# Antibody variants against a 4Fe-4S Mo/W bis-MGD-type domain-containing protein

Our target is a 4Fe-4S Mo/W bis-MGD-type domain-containing protein: MKEMICILCPMGCHLNIDIENDYKVTGNSCPKGAVYGKEELIAPKRVVTSIVRVSGGIHHMVPVKTDKPIPKELIFQCMELLKDIKIQSPQKIGAVVLNNILGTDANIVLTRDI

We start from this antibody Fv, with heavy (HC) and light (LC) chains each numbered sequentially: VH: EVQLVQSGAEVKKPGESLKISCKGSGYTFTSAYIAWVRQMPGKGLEWMGMINPGLGLIRYSPSFQGQVTISADKSITTAYLQWSSLKASDTAMYYCARLKYLRDRISLYWGQGTLVTVSS VL: DIVMTQTPLSSPVTLGQPASISCRSSQSGVSTVLGEFLSWLQQRPGQPPRLLIYKASKRDSGVPDRFSGSGAGTDFTLKISRVEAEDVGVYYCMQHIQTPFTFGGGTKVEIK

A model of the two together, with the target as the first chain:
């Protein structure tokens, strides 16, 4: 049995996942909690947030994120790639900095104007 | 030491299928990308696509999407490039390359190449 | 897609003299192609490509110091300070920051 907290809604259900019984989930208040518990153990994914350097204008750094979750195994490589990025101002929130990071369907996007 | 050993040269006719291989050794096969690169006779290099075998992530160049299939078998640490129906224009040298991003550098190793000749 | 434009197409050089190869990238989106994902490859006659330079200016292991890379933004240069017979081959720049990864058209270095 593995325990975790469902983060899909404010309820914060305490899930129990029986790995030996086909990842059967209990403790969920809705069907989405059961799917979340199973997927989190089998193929965990995360949205990555970071900052990148800016040239021009008054800002030195700007926050960025992946626009979709990426496999947990790729987080370290994603952070390493972002350390070396510098972008030119001005730019608007949502602008794409990098497409298809690490071969995923996710892009890196700005989370504010610069 | 990282090694990529590709399958031998192929002589084929148009319309035939083909699957060529790239066997990796000396590294954790599931921790890196294997890319396929085409070099037509007397021409430059073209990236066809890549696979991360550990994650099952596959990305094709738009020029090759739907033209080839990239796959891998983790149990024998081998990546594949395959055609369902070869054309004479598929005559080229095909390289596999292992790409890994490290903290302060990149690691890029190449196979010896597989020559594919398609003629009637 | 990021287009890599490489010049010259051919560089015949007297043995012991320098060679210089230019690579210019196009850009897409807000990012510049930073040199951190710009590599130079060498392909000797009849051989597979070999990594020479990564991060625009860093020599890979075993690469002689007569090879140097430089550049920033969209413009990059590979220099060979004194061309030797073993340097004959085709040189490619490559970007691997985003898919599809792309190469320059190649520069053939040969002894005059």
């Amino acid at each position: 049995m593995k325990e975790m907290i469902c983060i899909l809604c404010p309820m914060g259900c305490h899930l129990n996942i029986d790995i030996e019984n086909d990842y059967k989930v209990t403790g969920n208040s809705c069907p989405k909690g059961a799917v979340y518990g199973k997927e989190e153990l089998i193929a965990p994914k995360r949205v990555v947030t970071s900052i990148v350097r800016v040239s021009g204008g008054i800002h030195h750094m700007v926050p960025v994120k992946t626009d979709k979750p990426i496999p947990k195994e790729l987080i370290f490589q994603c952070m390493e790639l972002l350390k070396d990025i510098k972008i030119q101002s001005p730019q608007k929130i949502g602008a794409v900095v990098l497409n298809n990071i690490l071969g995923t369907d996710a892009n890196i996007v700005l989370t504010r104007d610069i | 030491e990282v090694q990529l050993v590709q399958s031998g040269a192929e002589v084929k006719k148009p319309g035939e299928s083909l699957k060529i291989s790239c066997k990796g050794s000396g590294y954790t096969f599931t921790s890196a990308y294997i890319a396929w690169v085409r070099q037509m006779p007397g021409k430059g290099l073209e990236w066809m696509g890549m696979i991360n075998p550990g994650l099952g992530l596959i990305r094709y160049s738009p020029s090759f999407q739907g033209q080839v299939t990239i796959s891998a078998d983790k149990s024998i640490t081998t990546a594949y490039l395959q055609w369902s129906s070869l054309k004479a224009s598929d005559t080229a040298m095909y390289y596999c390359a292992r790409l890994k991003y490290l903290r302060d550098r990149i690691s890029l190793y190449w196979g010896q190449g597989t020559l594919v000749t398609v003629s009637s | 897609d990021i287009v890599m434009t490489q010049t010259p197409l051919s560089s015949p050089v007297t043995l012991g003299q320098p060679a210089s190869i230019s690579c210019r990238s196009s850009q897409s989106g807000v990012s510049t192609v930073l040199g951190e994902f710009l590599s130079w490859l060498q392909q000797r006659p009849g051989q597979p490509p070999r990594l020479l330079i990564y991060k625009a200016s860093k020599r890979d292991s075993g690469v002689p110091d007569r090879f140097s890379g430089s550049g920033a933004g969209t413009d990059f240069t590979l220099k060979i300070s004194r061309v030797e017979a073993e340097d004959v081959g085709v040189y490619y720049c490559m970007q691997h920051i985003q898919t599809p990864f792309t190469f320059g058209g190649g520069t053939k270095v040969e002894i005059k």

Every structure and binding effect here is predicted by computation, and none is measured.

## 1. HC Y33I + R103S

HC Y33I + R103S is predicted to diminish binding. HC Tyr33 hydrogen-bonds to the backbone of target Leu102, which an isoleucine side chain cannot do, and HC Arg103 rests against target Phe76. The mutant cannot be placed reliably, so we can only infer that these contacts suffer.

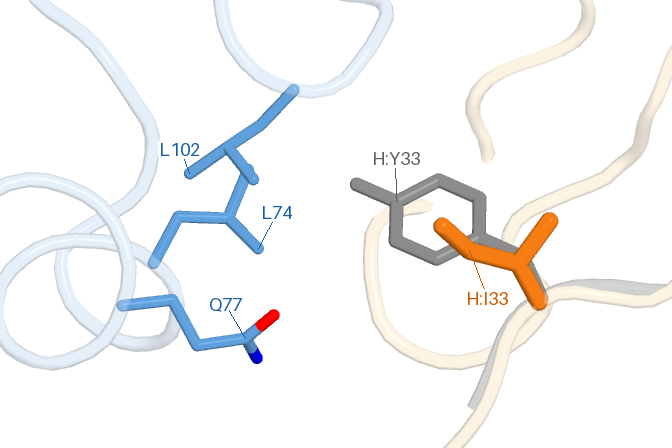
HC Y33I is overlaid on the earlier pose, old side chain gray and new orange, with target Leu74, Gln77 and Leu102 in blue. Here and below, any dashes link polar atoms that lie close in one sampled model; the discussion ignores those that don't recur across predictions.

## 2. HC R103G + LC G29E

With HC R103G + LC G29E, we expect a weaker binder. Glycine removes the side chain that meets target Phe76, while glutamate adds charge where there was no steady contact. The new pose is uncertain, and either could be responsible.

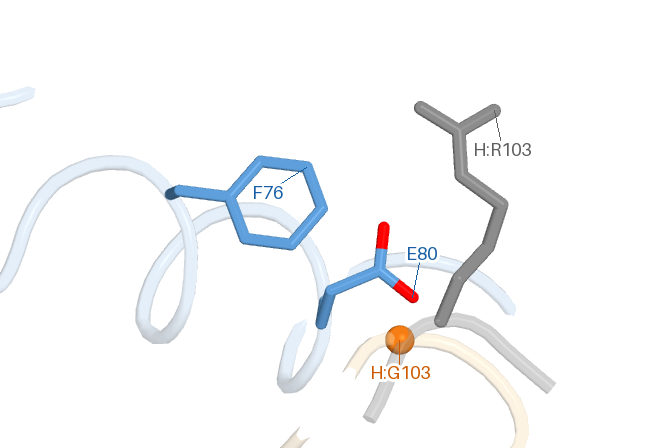
HC R103G appears beside target Phe76 and Glu80.

## 3. HC Y33R + LC E36D

HC Y33R + LC E36D is predicted to bind more weakly. Arginine replaces the ring lying against target Leu102, and aspartate keeps a negative charge at the position facing target Asp84. Both are plausible liabilities, though no dependable structure emerges.

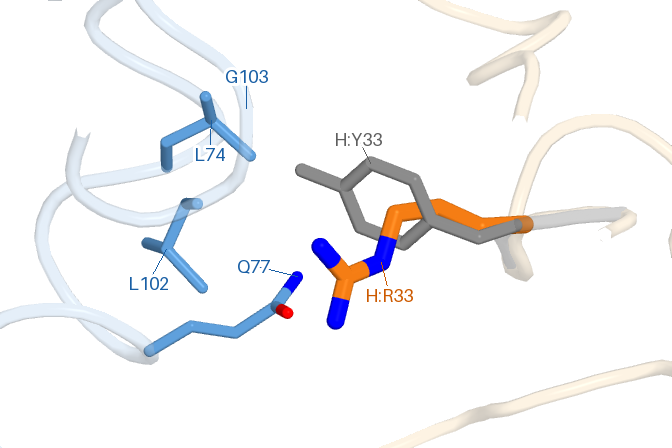
HC Y33R is superimposed on the earlier pose near target Leu102 and Gly103.

## 4. LC V33P + F37N

LC V33P + F37N is predicted to boost binding and becomes the current lead. LC Pro33 grazes target Ile85 and Lys86, while LC Asn37 gives up most of the ring's contact with target Leu81. Elsewhere, LC Gln98 gains packing and a hydrogen bond to the backbone of target Asn99. Proline may steady the loop, but we cannot credit either mutation alone.

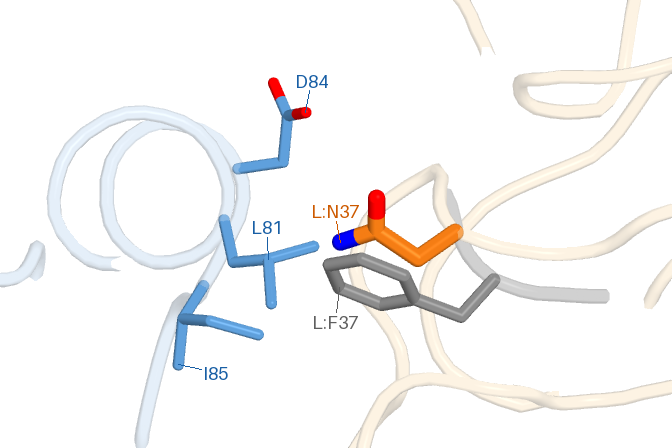
LC F37N is shown with target Leu81, Asp84 and Ile85.

## 5. HC Y33M + Y101A

We expect HC Y33M + Y101A to be a far weaker binder. Methionine lacks the hydroxyl for bonding to target Leu102, and alanine is too small to cover target Gln77, Leu81 and Leu102 as HC Tyr101 does. Without a trustworthy pose, that explanation remains an inference.

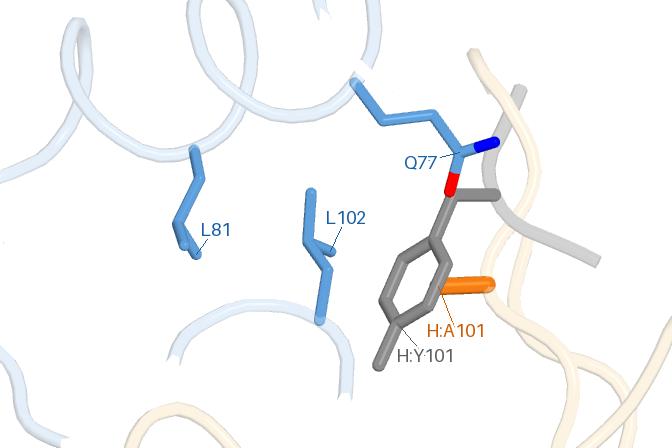
HC Y101A appears with target Gln77, Leu81 and Leu102.

## 6. HC L55M + Y101M

HC L55M + Y101M is predicted to diminish binding sharply. In the current lead, HC Leu55 sits against target Pro71, Glu73 and Leu74. The mutant's placement is unresolved, but both pairs removing HC Tyr101 fare badly, suggesting that its broad ring matters.

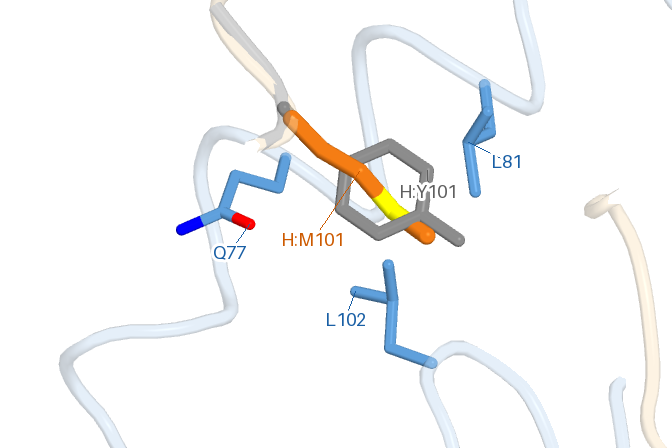
HC Y101M is overlaid on the earlier pose beside target Gln77, Leu81 and Leu102.

## 7. LC G35H + I97H

For LC G35H + I97H, the prediction is much weaker binding. LC Gly35 skims target Asp84 and Ile85, and LC Ile97 meets target Leu98. Histidine may crowd the first site and be too polar for the second, although we have no reliable pose to check.

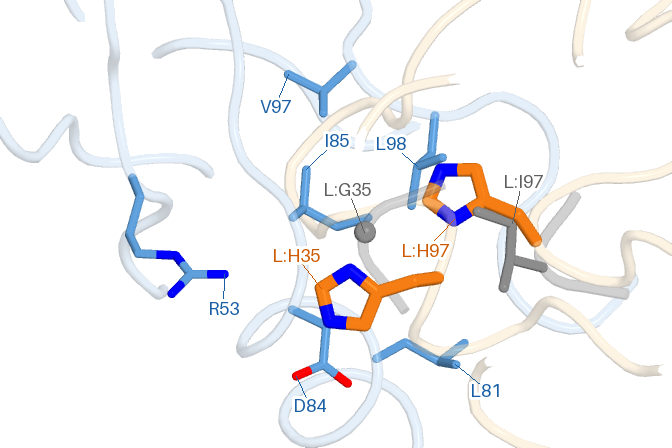
LC G35H + I97H is superimposed on the earlier pose near target Leu81, Asp84, Ile85 and Leu98.

## 8. HC L55D + LC E36K

HC L55D + LC E36K is predicted to bind more tightly, so we carry both forward. HC Asp55 trades leucine's contacts for a salt bridge with target Lys45. LC Lys36 only brushes target Asp84, but removes a like-charge pairing there. Better charge matching may outweigh what HC Arg59 loses: hydrogen bonds to target Gly103 and Thr104, and a salt bridge with Asp105.

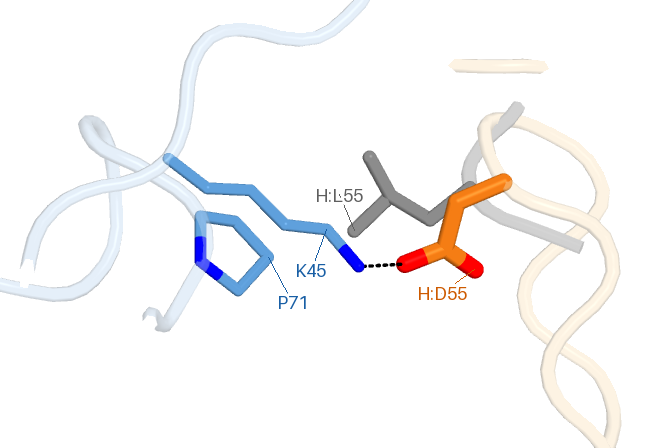
HC L55D appears near target Lys45 and Pro71, with the old binder overlaid on the new pose.

## 9. HC L57I + LC I97F

A far weaker binder is expected from HC L57I + LC I97F. HC Leu57 lies against target Thr104 and Asp105, whereas isoleucine, branching closer to the backbone, scarcely reaches Asp105. LC Phe97 retains target Leu81 and adds Leu98, but LC Gln98 loses its packing against target Asn99.

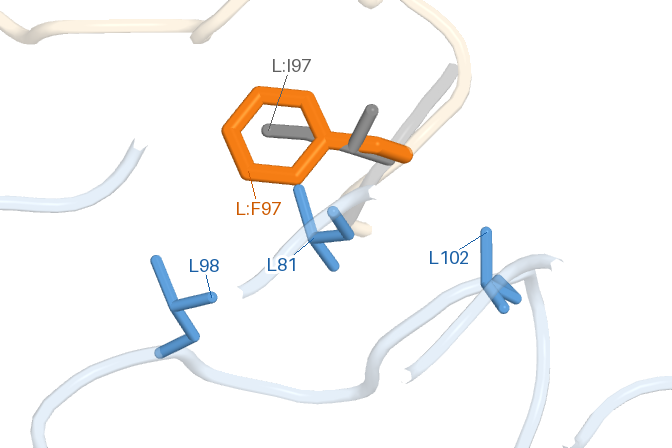
LC I97F is shown with target Leu81, Leu98 and Leu102.

## 10. HC R103Y + LC N37I

HC R103Y + LC N37I is predicted to diminish binding. The new side chains keep their respective partners, target Phe76 and Leu81, so local contacts explain little. LC Thr99 does lose a hydrogen bond to target Asn100, which may contribute.

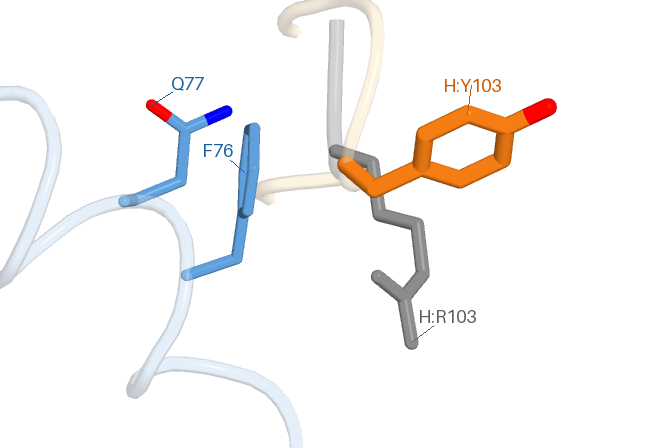
HC R103Y appears beside target Phe76 and Gln77.

## 11. HC L102Y + LC I97F

We expect HC L102Y + LC I97F to bind more weakly. The backbone of HC Leu102 hydrogen-bonds to target Gln77, and tyrosine leaves only a glancing contact. LC Phe97 preserves isoleucine's contacts with target Leu81 and Leu102. The drop is smaller than in mutant 9, suggesting that, alongside LC I97F, HC L57I costs more than HC L102Y.

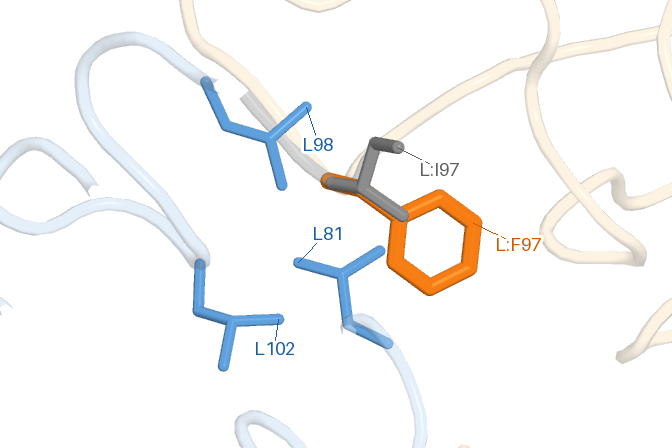
Target Leu81, Leu98 and Leu102 are drawn around LC I97F.

## 12. LC P33L + G35A

LC P33L + G35A is expected to be a weaker binder. Yet LC Leu33 turns proline's light touch into packing against target Leu81, Asp84, Ile85 and Leu98, and LC Thr32 and Lys36 gain polar contacts with target Asp84. The losses may count for more: LC Ala35 has no steady contact, LC Gln98 stops packing against target Asn99, and LC Thr99 loses its bond to target Asn100.

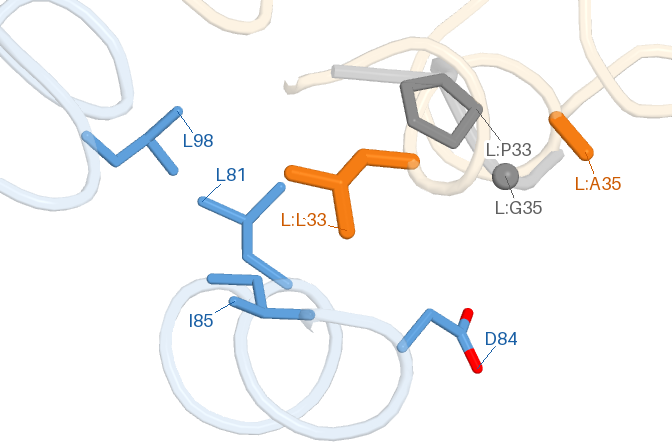
LC P33L + G35A appears near target Leu81, Asp84, Ile85 and Leu98, with the old binder overlaid on the new pose.

## 13. LC I97Q + Q98F

LC I97Q + Q98F is predicted to bind far more weakly. Polar glutamine replaces the isoleucine against target Leu81, and a phenyl ring cannot reproduce LC Gln98's hydrogen bond to target Asn99. The chemistry looks mismatched, though the mutant's pose is uncertain.

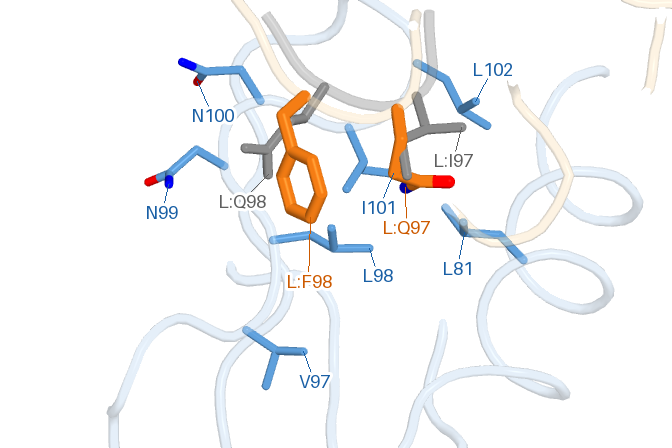
LC I97Q + Q98F is overlaid on the earlier pose near target Leu81, Leu98, Asn99 and Leu102.

## 14. HC I106L + LC N37F

HC I106L + LC N37F is predicted to boost binding greatly, and both join the current lead. HC Leu106 loses a faint contact with target Gln77, while the restored LC Phe37 covers target Leu102 as well as Leu81. LC Ser31 gains a backbone hydrogen bond with target Lys86, and LC Pro33 reaches target Leu81, although some LC contacts with target Asn99 and Asn100 disappear. The ring plausibly suits those leucines, in which case mutant 4 improves despite losing it, but neither mutation is tested alone.

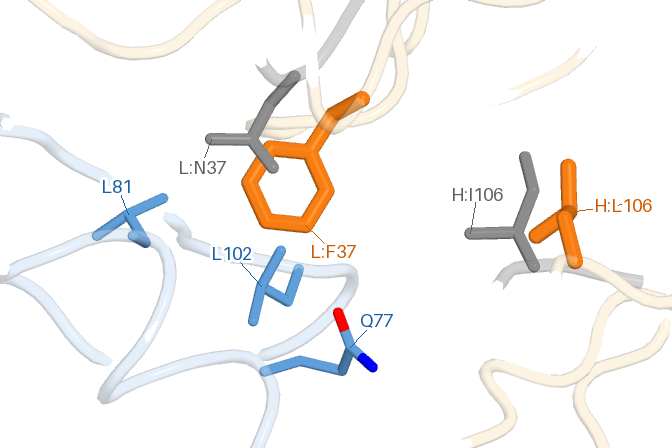
HC I106L + LC N37F is shown with target Gln77, Leu81 and Leu102.

## 15. HC L57N + LC I97L

Weaker binding is predicted for HC L57N + LC I97L. HC Asn57 merely skims target Gly103 through Asp105, where leucine packed against Thr104 and Asp105. LC Leu97 keeps target Leu81 but loses Leu98, and LC Val30 loses target Ile87. Reduced packing is a likely explanation.

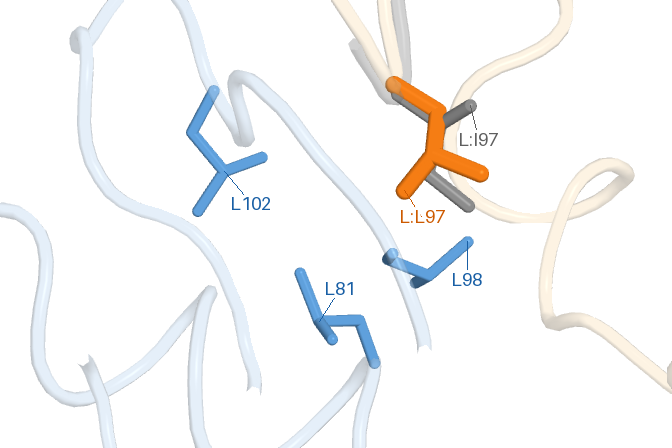
LC I97L appears with target Leu81, Leu98 and Leu102.

## What this target wants

Our best design is mutant 14, carrying HC L55D + I106L and LC V33P + E36K, and predicted to bind far more tightly than the start: VH: EVQLVQSGAEVKKPGESLKISCKGSGYTFTSAYIAWVRQMPGKGLEWMGMINPGDGLIRYSPSFQGQVTISADKSITTAYLQWSSLKASDTAMYYCARLKYLRDRLSLYWGQGTLVTVSS VL: DIVMTQTPLSSPVTLGQPASISCRSSQSGVSTPLGKFLSWLQQRPGQPPRLLIYKASKRDSGVPDRFSGSGAGTDFTLKISRVEAEDVGVYYCMQHIQTPFTFGGGTKVEIK

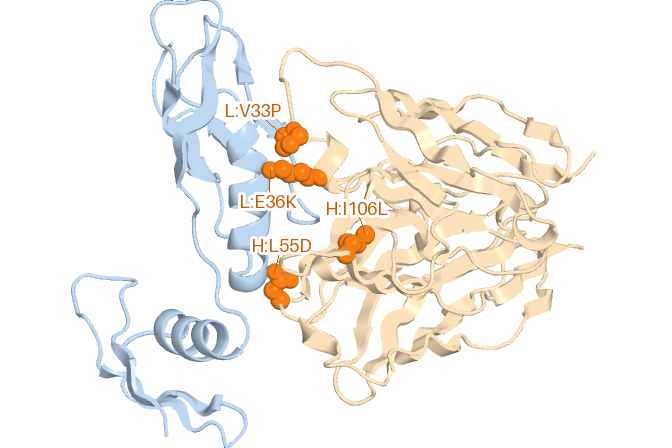
The final complex shows the target in pale blue and the binder in pale orange, with side chains that differ from the start as orange spheres.

The predictions favor hydrophobic cover over target Leu81, Leu98 and Leu102, shared among HC Tyr101, LC Pro33, LC Phe37 and LC Ile97. Around that patch, they favor HC Tyr33 bonding to the backbone of target Leu102, HC Leu57 against target Thr104 and Asp105, and HC Arg103 against target Phe76.

They also favor complementary charges: in the final model, HC Asp55 pairs with target Lys45, and LC Lys36 with target Glu80 and Asp84.

They disfavor replacing HC Tyr33, Leu57, Tyr101 or Arg103, substituting LC Ile97, or enlarging LC Gly35. Since every mutant changes two residues, each single-position lesson remains an inference.